How does a nanobody grip a surface where greasy side chains lie right beside charged ones? Covering hydrocarbon releases water, but covering a charge costs energy unless it finds a partner. That is the problem posed by this site on a putative adenylate kinase from Archaea.

Target: MFEGMIVICGTPGTGKTTLGRMLERENYEVIHLTDFVKSKKLYTCYDEEFGSYVIDEERMVENLLAKREKVEKPGKPLIVEGIGATLLPKKTVHLCIILTCDPAIIEKRLKGKGYPRMKIERNIEAENLSVILGDALEKFGEEQCVQIDTTDLTKEDLLEKVKKLIRRHLKT

Starting nanobody: EVKLVESGGGLVQPGGSLRLSCAASGSLVSFLRMGWYRQTPGKQRDLVADIRPDGRTNYGDSVKGRFTISRDNTKNTVYLQMNSLKPEDTAVYYCYGYRFDDGVYWGQGTQVTVSS

Structure prediction before any mutation:
Amino acid sequence: MFEGMIVICGTPGTGKTTLGRMLERENYEVIHLTDFVKSKKLYTCYDEEFGSYVIDEERMVENLLAKREKVEKPGKPLIVEGIGATLLPKKTVHLCIILTCDPAIIEKRLKGKGYPRMKIERNIEAENLSVILGDALEKFGEEQCVQIDTTDLTKEDLLEKVKKLIRRHLKT
Amino acid sequence: EVKLVESGGGLVQPGGSLRLSCAASGSLVSFLRMGWYRQTPGKQRDLVADIRPDGRTNYGDSVKGRFTISRDNTKNTVYLQMNSLKPEDTAVYYCYGYRFDDGVYWGQGTQVTVSS
């Protein structure tokens, strides 16, 4: 049994959501955190002027823990993917996986999704500076974090690497 | 779109003090983390300090004990008090922050020059 959730984070464009979909096909239980928060209204307000949510962290954690208790199976923990997964209390997280990627590859992916140029540029600079990686390390500590550089990995290679990592962290 | 605007930079003598401000055009509570990076010519930006909505702070090793970060949610502003300034603190200081579902934002930078 895992002693908490597995979280997957990274800058937009690093492949978190694709990895989450592939893990779902392998019968892992995956929460896409942004969709989960929006669909269950786990926010105290929505700032209409700037299009942003003020997350209700207590309710978000409560709902995630309730979901974990319902769906977790031996050897297959609840996986939470999203940039906001670092809001989770350290004690509720068994392992944090941080995806990183060559900024040039991220740029191409975000352009293909139609992101505004300014949004692409600000997130590319964040990846160059390892902002999300640094946040995860500060929140969870080096012992609970694993960085995976996805630049030269196929989606299948990444999936197999993550599955092996999850199995290795299983204590029983 | 949210804007971050820095102010308070300038020229100061070694040992002096400056206070930087970063005003957000939206609510600060929508940011999971806010703070500053700084950049000297020819180098990448380095973390100076940041602060969470609950007030927890993090500092780069070179500025611990000399710099203090704080926030005022009613003014949507984050402050960096810089004391005991050294020539090595000369840099462009960029405000940054990131939001739950939108990624990272940067200010345009403010110059701090520590020189006699």

Numbering runs sequentially along each chain, without an antibody scheme, and every change is made in the binder. All structures and binding outcomes here are computed estimates, and none has been measured.

## Round 1

Are arginine 56 to tyrosine and valine 104 to isoleucine together likely to harm binding? Prediction: no, they likely help.

In CDR2, Arg56 has no steady partner, whereas Tyr56 lies against target Glu138 and Lys139. In CDR3, Ile104 keeps valine's contact with target Ala126 and also reaches Val131. Added packing plausibly helps, though the pose shifts and neither change can be credited alone. Both stay.

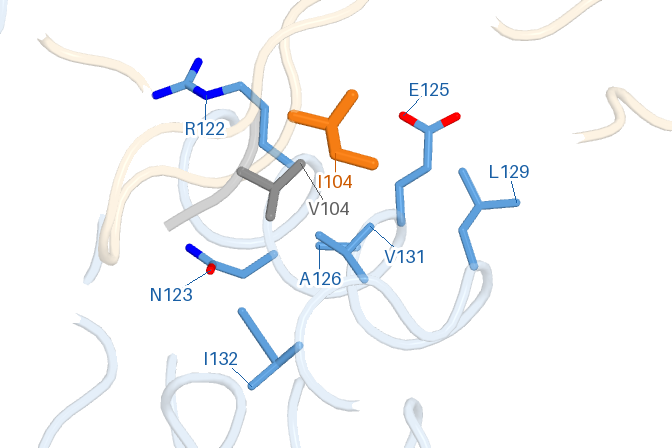
Valine 104 to isoleucine near target Arg122, Ala126 and Val131, with the old side chain gray, the new one orange and target residues blue. In every panel, a dashed line is a polar contact in that particular model; the text counts only contacts that most of the models share.

## Round 2

With isoleucine 104 to glutamine, how does binding compare with the best design so far? Prediction: it is far weaker.

Gln104 still touches target Ala126 but loses Val131 and the backbone hydrogen bond to Arg122. A polar amide probably suits this nonpolar patch poorly, so isoleucine remains.

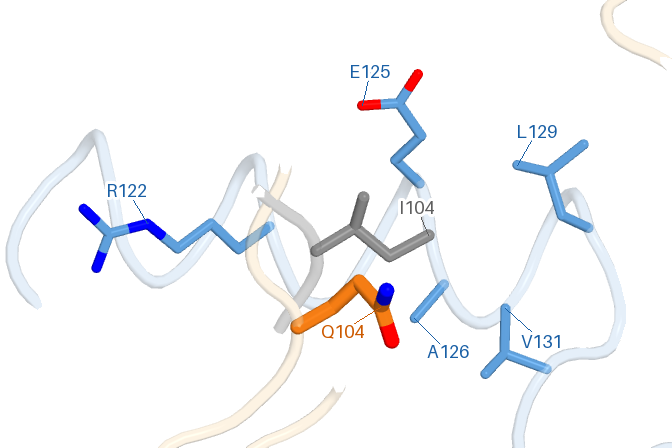
Isoleucine 104 to glutamine near target Arg122, Ala126 and Val131.

## Round 3

True or false: arginine 52 to phenylalanine, threonine 57 to methionine and aspartate 102 to valine together favor binding? Prediction: false, they strongly disfavor it.

Arg52 hydrogen-bonds to target Thr86 and pairs with Asp135, while Phe52 merely rests against that carboxylate. Met57 finds no steady partner, and Val102 gives up a salt bridge to target Arg122. The blame cannot be divided, and all three are dropped.

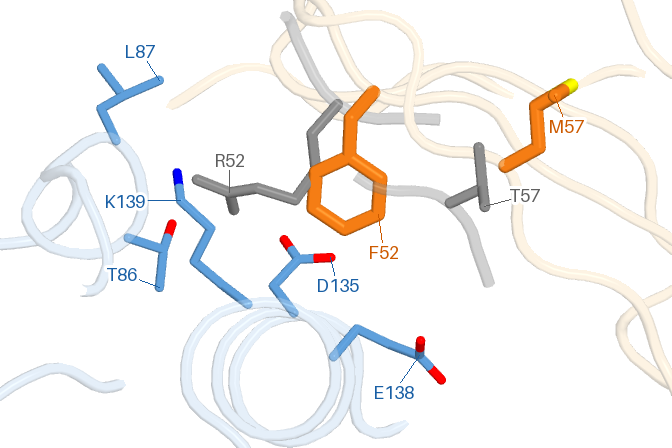
Arginine 52 to phenylalanine and threonine 57 to methionine near target Thr86, Asp135 and Glu138.

## Round 4

Could you tell me whether glycine 26 to valine improves affinity? Prediction: yes, affinity improves.

In CDR1, glycine grazes target Glu49 and valine grazes Asp47, so contacts do not explain the gain. Valine may restrict the loop's flexibility. It is kept.

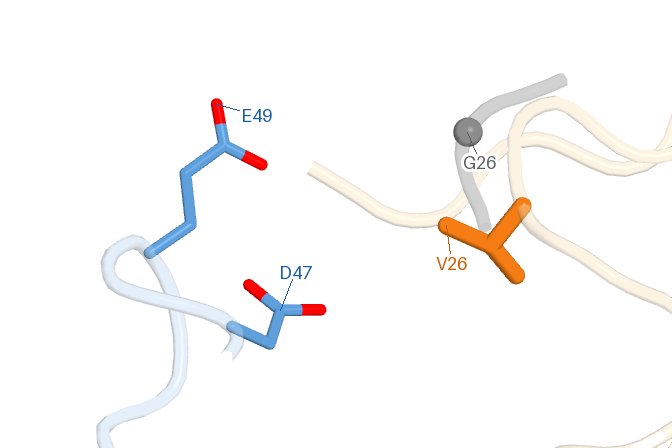
Glycine 26 to valine near target Asp47 and Glu49.

## Round 5

Are tyrosine 98 to phenylalanine and phenylalanine 100 to leucine likely to be harmful? Prediction: yes, binding likely suffers.

Without the hydroxyl, residue 98 retains target Ala126, Val131 and Ile132 but loses Ile83. Residue 100 trades target Ile55, Gly84 and Leu87 for Ile83. Either change could be responsible, and neither stays.

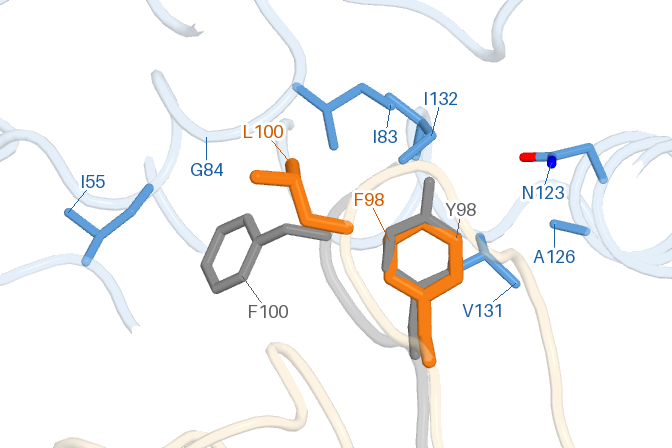
Tyrosine 98 to phenylalanine and phenylalanine 100 to leucine near target Ile55, Ile83 and Val131.

## Round 6

How does a variant with threonine 57 to isoleucine, asparagine 58 to arginine and phenylalanine 100 to isoleucine bind? Prediction: about as tightly as the best design so far.

Residue 57 loses a marginal contact, and Arg58 meets target Glu138 as asparagine does. Ile100 exchanges the ring's contacts for target Ile83, apparently a tolerable trade. The set is not adopted.

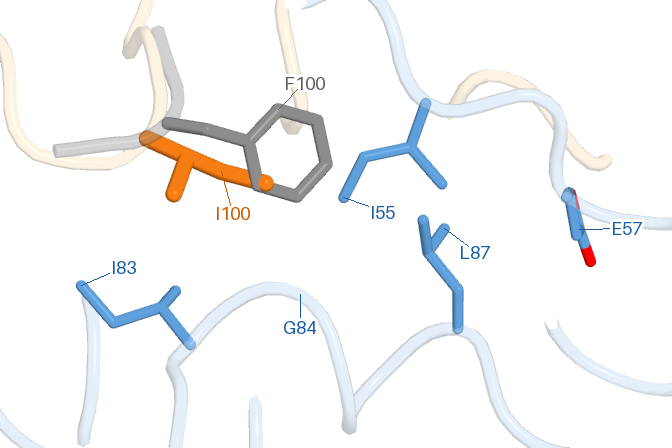
Phenylalanine 100 to isoleucine near target Ile55, Ile83 and Leu87.

## Round 7

True or false: threonine 57 to isoleucine, asparagine 58 to arginine and phenylalanine 100 to isoleucine, now with aspartate 102 to valine, favor binding? Prediction: true.

Only Val102 separates this variant from the previous one, so it earns the credit in this setting, although it did not rescue round 3. It gives up aspartate's salt bridge to target Arg122, packs against Phe50 and makes a backbone hydrogen bond to Asn123. Covering an aromatic ring may be worth more than that ion pair. Arg58 also reaches target Gly134. All four changes carry forward.

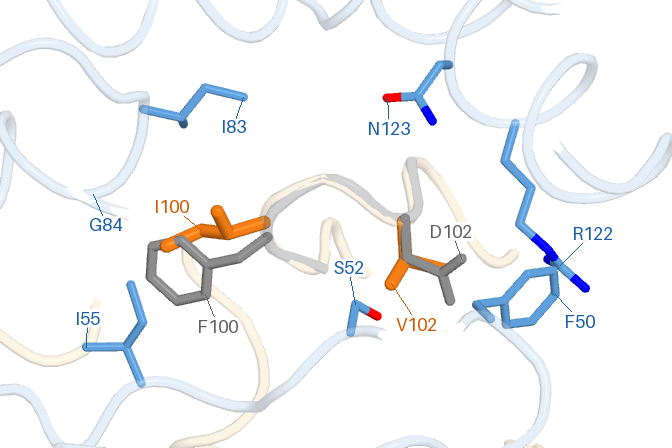
Aspartate 102 to valine and phenylalanine 100 to isoleucine near target Phe50, Ile83 and Asn123.

## Round 8

Do arginine 33 to lysine and glycine 103 to tryptophan improve affinity? Prediction: no, it drops sharply.

Lys33 preserves the salt bridge to target Asp135. Where glycine only brushes target Arg122 and Asn123, tryptophan presses against Tyr115 and Lys119. The pose shifts and CDR2 loses contacts with target Lys139, perhaps to accommodate that bulk, though lysine is not tested alone. Both are discarded.

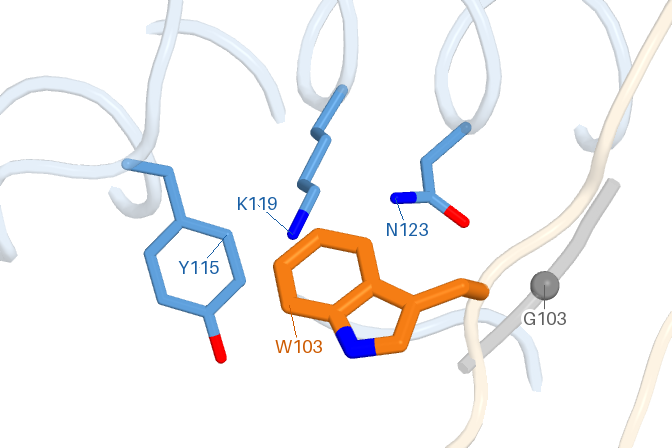
Glycine 103 to tryptophan near target Tyr115 and Lys119, with the old binder laid onto the new pose.

## Round 9

Is isoleucine 100 to leucine likely to hurt binding? Prediction: yes, it is likely harmful.

Leucine keeps target Ile83 and adds Tyr53, Ile55 and Gly84, so its own contacts do not explain the loss. Neighboring binder Asp101 trades its backbone bond to target Asn123 for one to Lys119, hinting that the loop sits differently. Isoleucine stays.

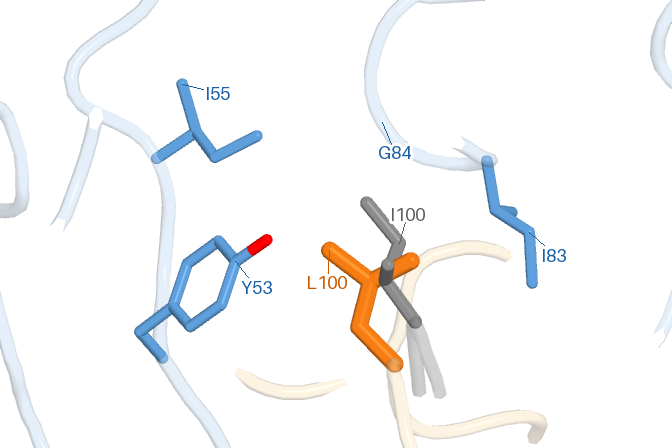
Isoleucine 100 to leucine near target Tyr53, Ile55, Ile83 and Gly84.

## Round 10

How does binding fare with arginine 58 to asparagine, valine 102 to aspartate and isoleucine 104 to valine? Prediction: it is much weaker.

These reversions give up contacts with target Gly134, Phe50 and Val131, respectively, and the pose shifts. Asp102 gains a salt bridge to target Lys119, which seemingly cannot repay the lost packing. None is kept.

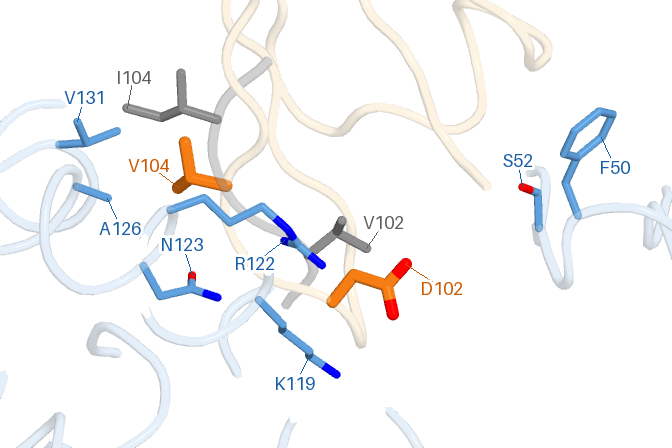
Isoleucine 104 to valine and valine 102 to aspartate near target Phe50, Lys119 and Val131.

## Round 11

True or false: valine 29 to aspartate favors binding? Prediction: false, binding is essentially unaffected.

Both side chains only skim target Val54, so the new charge probably stays in water. Valine remains.

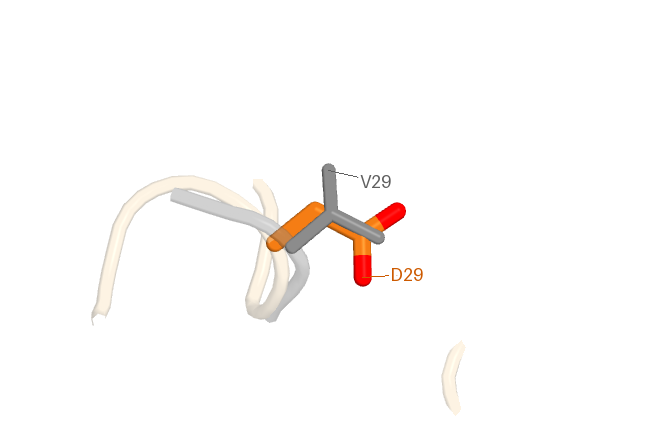
Valine 29 to aspartate, with no target residue close enough to be drawn.

## Round 12

Would arginine 33 to tyrosine, arginine 52 to serine and proline 53 to phenylalanine raise affinity? Prediction: yes, it rises.

Both arginines surrender salt bridges to target Asp135, and Ser52 has no steady contact. But Tyr33 covers target Val131 and Asp135, and Phe53 reaches Glu57 and Leu87, where proline had no lasting partner. Binder Arg58 now pairs with Asp135. Aromatic packing plus a replacement charge may explain why losing Arg52 is tolerated here, unlike in round 3. All three are kept, with the credit shared.

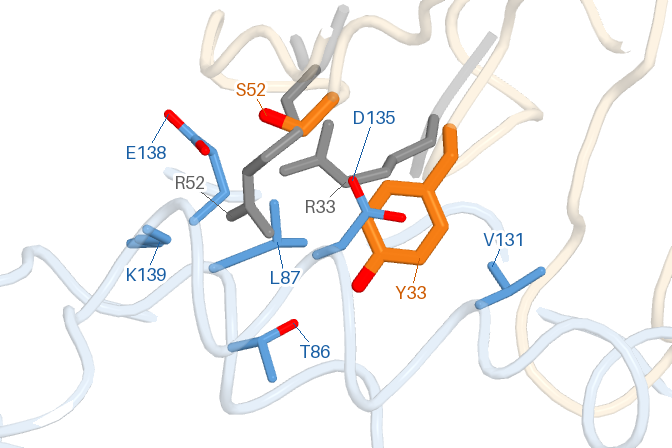
Arginine 33 to tyrosine and arginine 52 to serine near target Thr86, Val131 and Asp135.

## Round 13

Is arginine 58 to threonine likely to be harmful? Prediction: yes, severely.

Threonine still touches target Glu138, but loses Gly134 and offers Asp135 a hydrogen bond in place of a salt bridge. With the other two arginines gone, that carboxylate probably depends on Arg58, which stays.

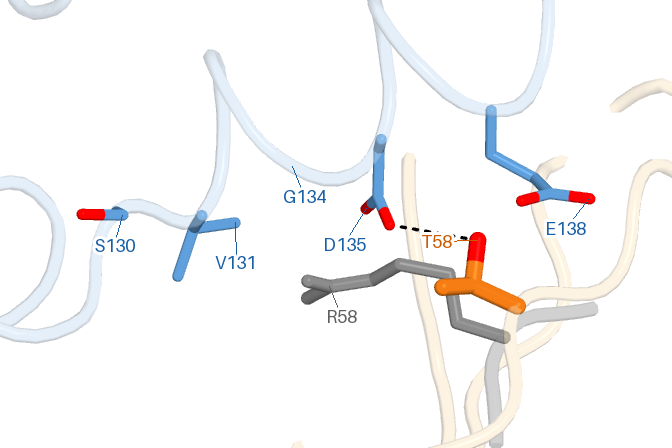
Arginine 58 to threonine near target Gly134, Asp135 and Glu138.

## Round 14

How does a variant with serine 30 to arginine, aspartate 54 to tyrosine and aspartate 101 to tyrosine compare? Prediction: it binds far more weakly.

Beforehand, Ser30 grazes target Val54, Asp54 pairs with target Lys139, and the Asp101 backbone bonds to target Asn123. The variant cannot be placed reliably on the target, so its contacts and the culprit are unknown. It is set aside.

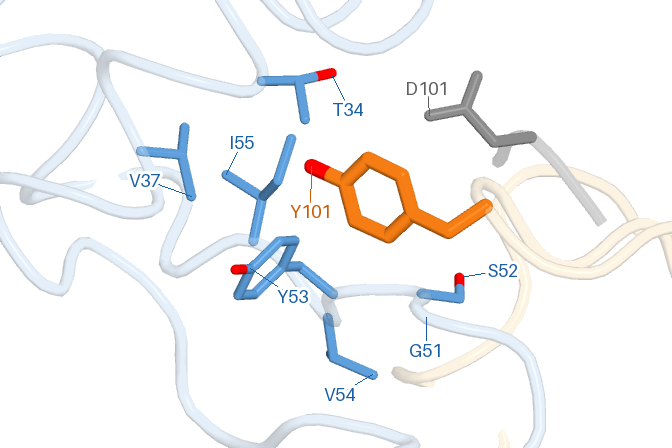
Aspartate 101 to tyrosine near target Ser52, Tyr53 and Ile55, with the variant laid onto the earlier pose.

## Round 15

True or false: aspartate 54 to glycine, tyrosine 56 to proline, valine 102 to leucine and tyrosine 105 to histidine favor binding? Prediction: false, they disfavor it.

Pro56 adds target Glu138, Leu102 adds Lys119, and His105 gains a hydrogen bond to Arg122. However, Gly54 abandons target Leu87 and the Lys139 salt bridge, and Leu102 loses the backbone bond to Asn123. The losses may outweigh the gains. None carries forward.

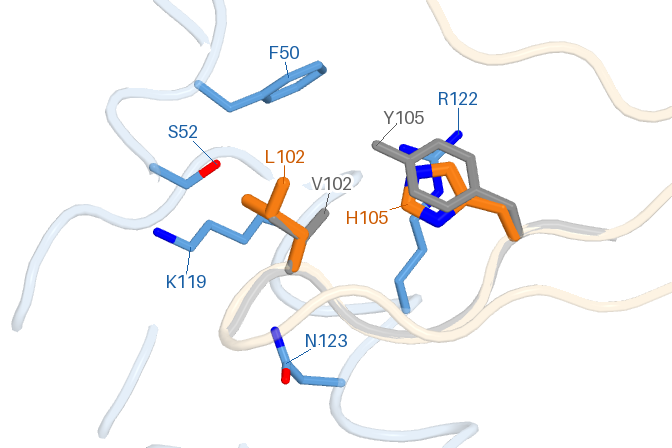
Valine 102 to leucine and tyrosine 105 to histidine near target Phe50, Lys119 and Arg122.

## Round 16

Does aspartate 50 to lysine improve affinity? Prediction: no, it falls steeply.

Binder Asp50 sits near the like charge of target Asp135, and lysine turns that repulsion into a salt bridge. Yet binder Arg58 loses its own hold on Asp135. The two cations probably compete for one partner, so aspartate stays.

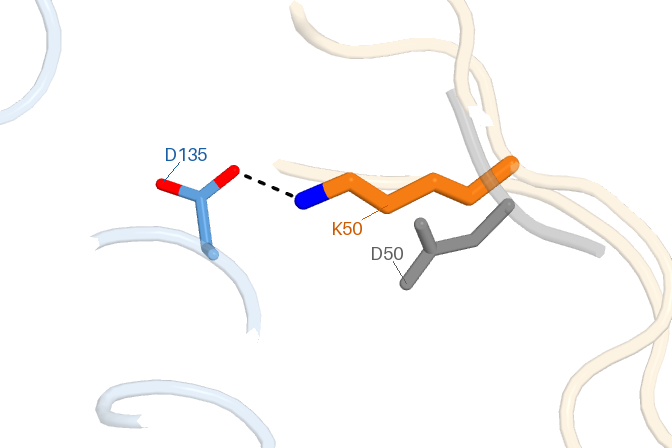
Aspartate 50 to lysine beside target Asp135.

## Round 17

Are serine 30 to leucine, aspartate 101 to serine and tyrosine 105 to isoleucine likely to harm binding? Prediction: yes, greatly.

The original residues meet target Val54, Asn123 and Arg122, respectively, but the variant yields no trustworthy complex to compare. Round 14 also changes positions 30 and 101, which casts suspicion on both without isolating either. These changes are dropped.

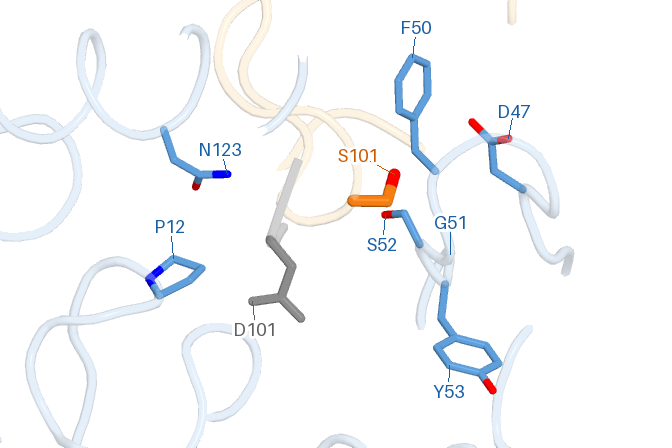
Aspartate 101 to serine near target Phe50, Ser52 and Asn123, with the variant laid onto the earlier pose.

## What this target wants

The best design overall comes from round 12 and includes the changes from rounds 1, 4 and 7. Its modelled interface is confident, and it is predicted to bind far better than the start.

Final nanobody: EVKLVESGGGLVQPGGSLRLSCAASVSLVSFLYMGWYRQTPGKQRDLVADISFDGYIRYGDSVKGRFTISRDNTKNTVYLQMNSLKPEDTAVYYCYGYRIDVGIYWGQGTQVTVSS

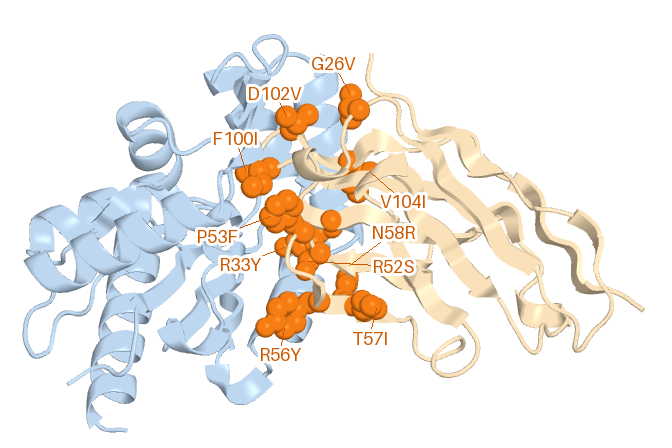
The final complex, with the target pale blue, the binder pale orange and side chains that differ from the start as orange spheres.

The predictions favor branched hydrocarbon side chains in CDR3: Ile100 against target Ile83, Val102 against Phe50 and Ile104 against Ala126, with backbone hydrogen bonds to target Arg122 and Asn123. Binder aromatics cover much of the remaining surface, with Tyr33 and Tyr98 at target Val131, Phe53 at Leu87, and framework Tyr37 and Trp106 at Leu129. Among charges, the predictions favor a well-placed partner for target Asp135, here Arg58, while binder Asp54 pairs with target Lys139. Binder Val26 helps with little contact, and position 29 tolerates a charge.

The predictions disfavor glutamine at binder position 104, leucine at 100, and a lysine at 50 that competes with Arg58. Less certainly, they warn against bulk at 103 and against replacing Ser30 and Asp101 together. A new contact or salt bridge is best judged along with whatever it displaces.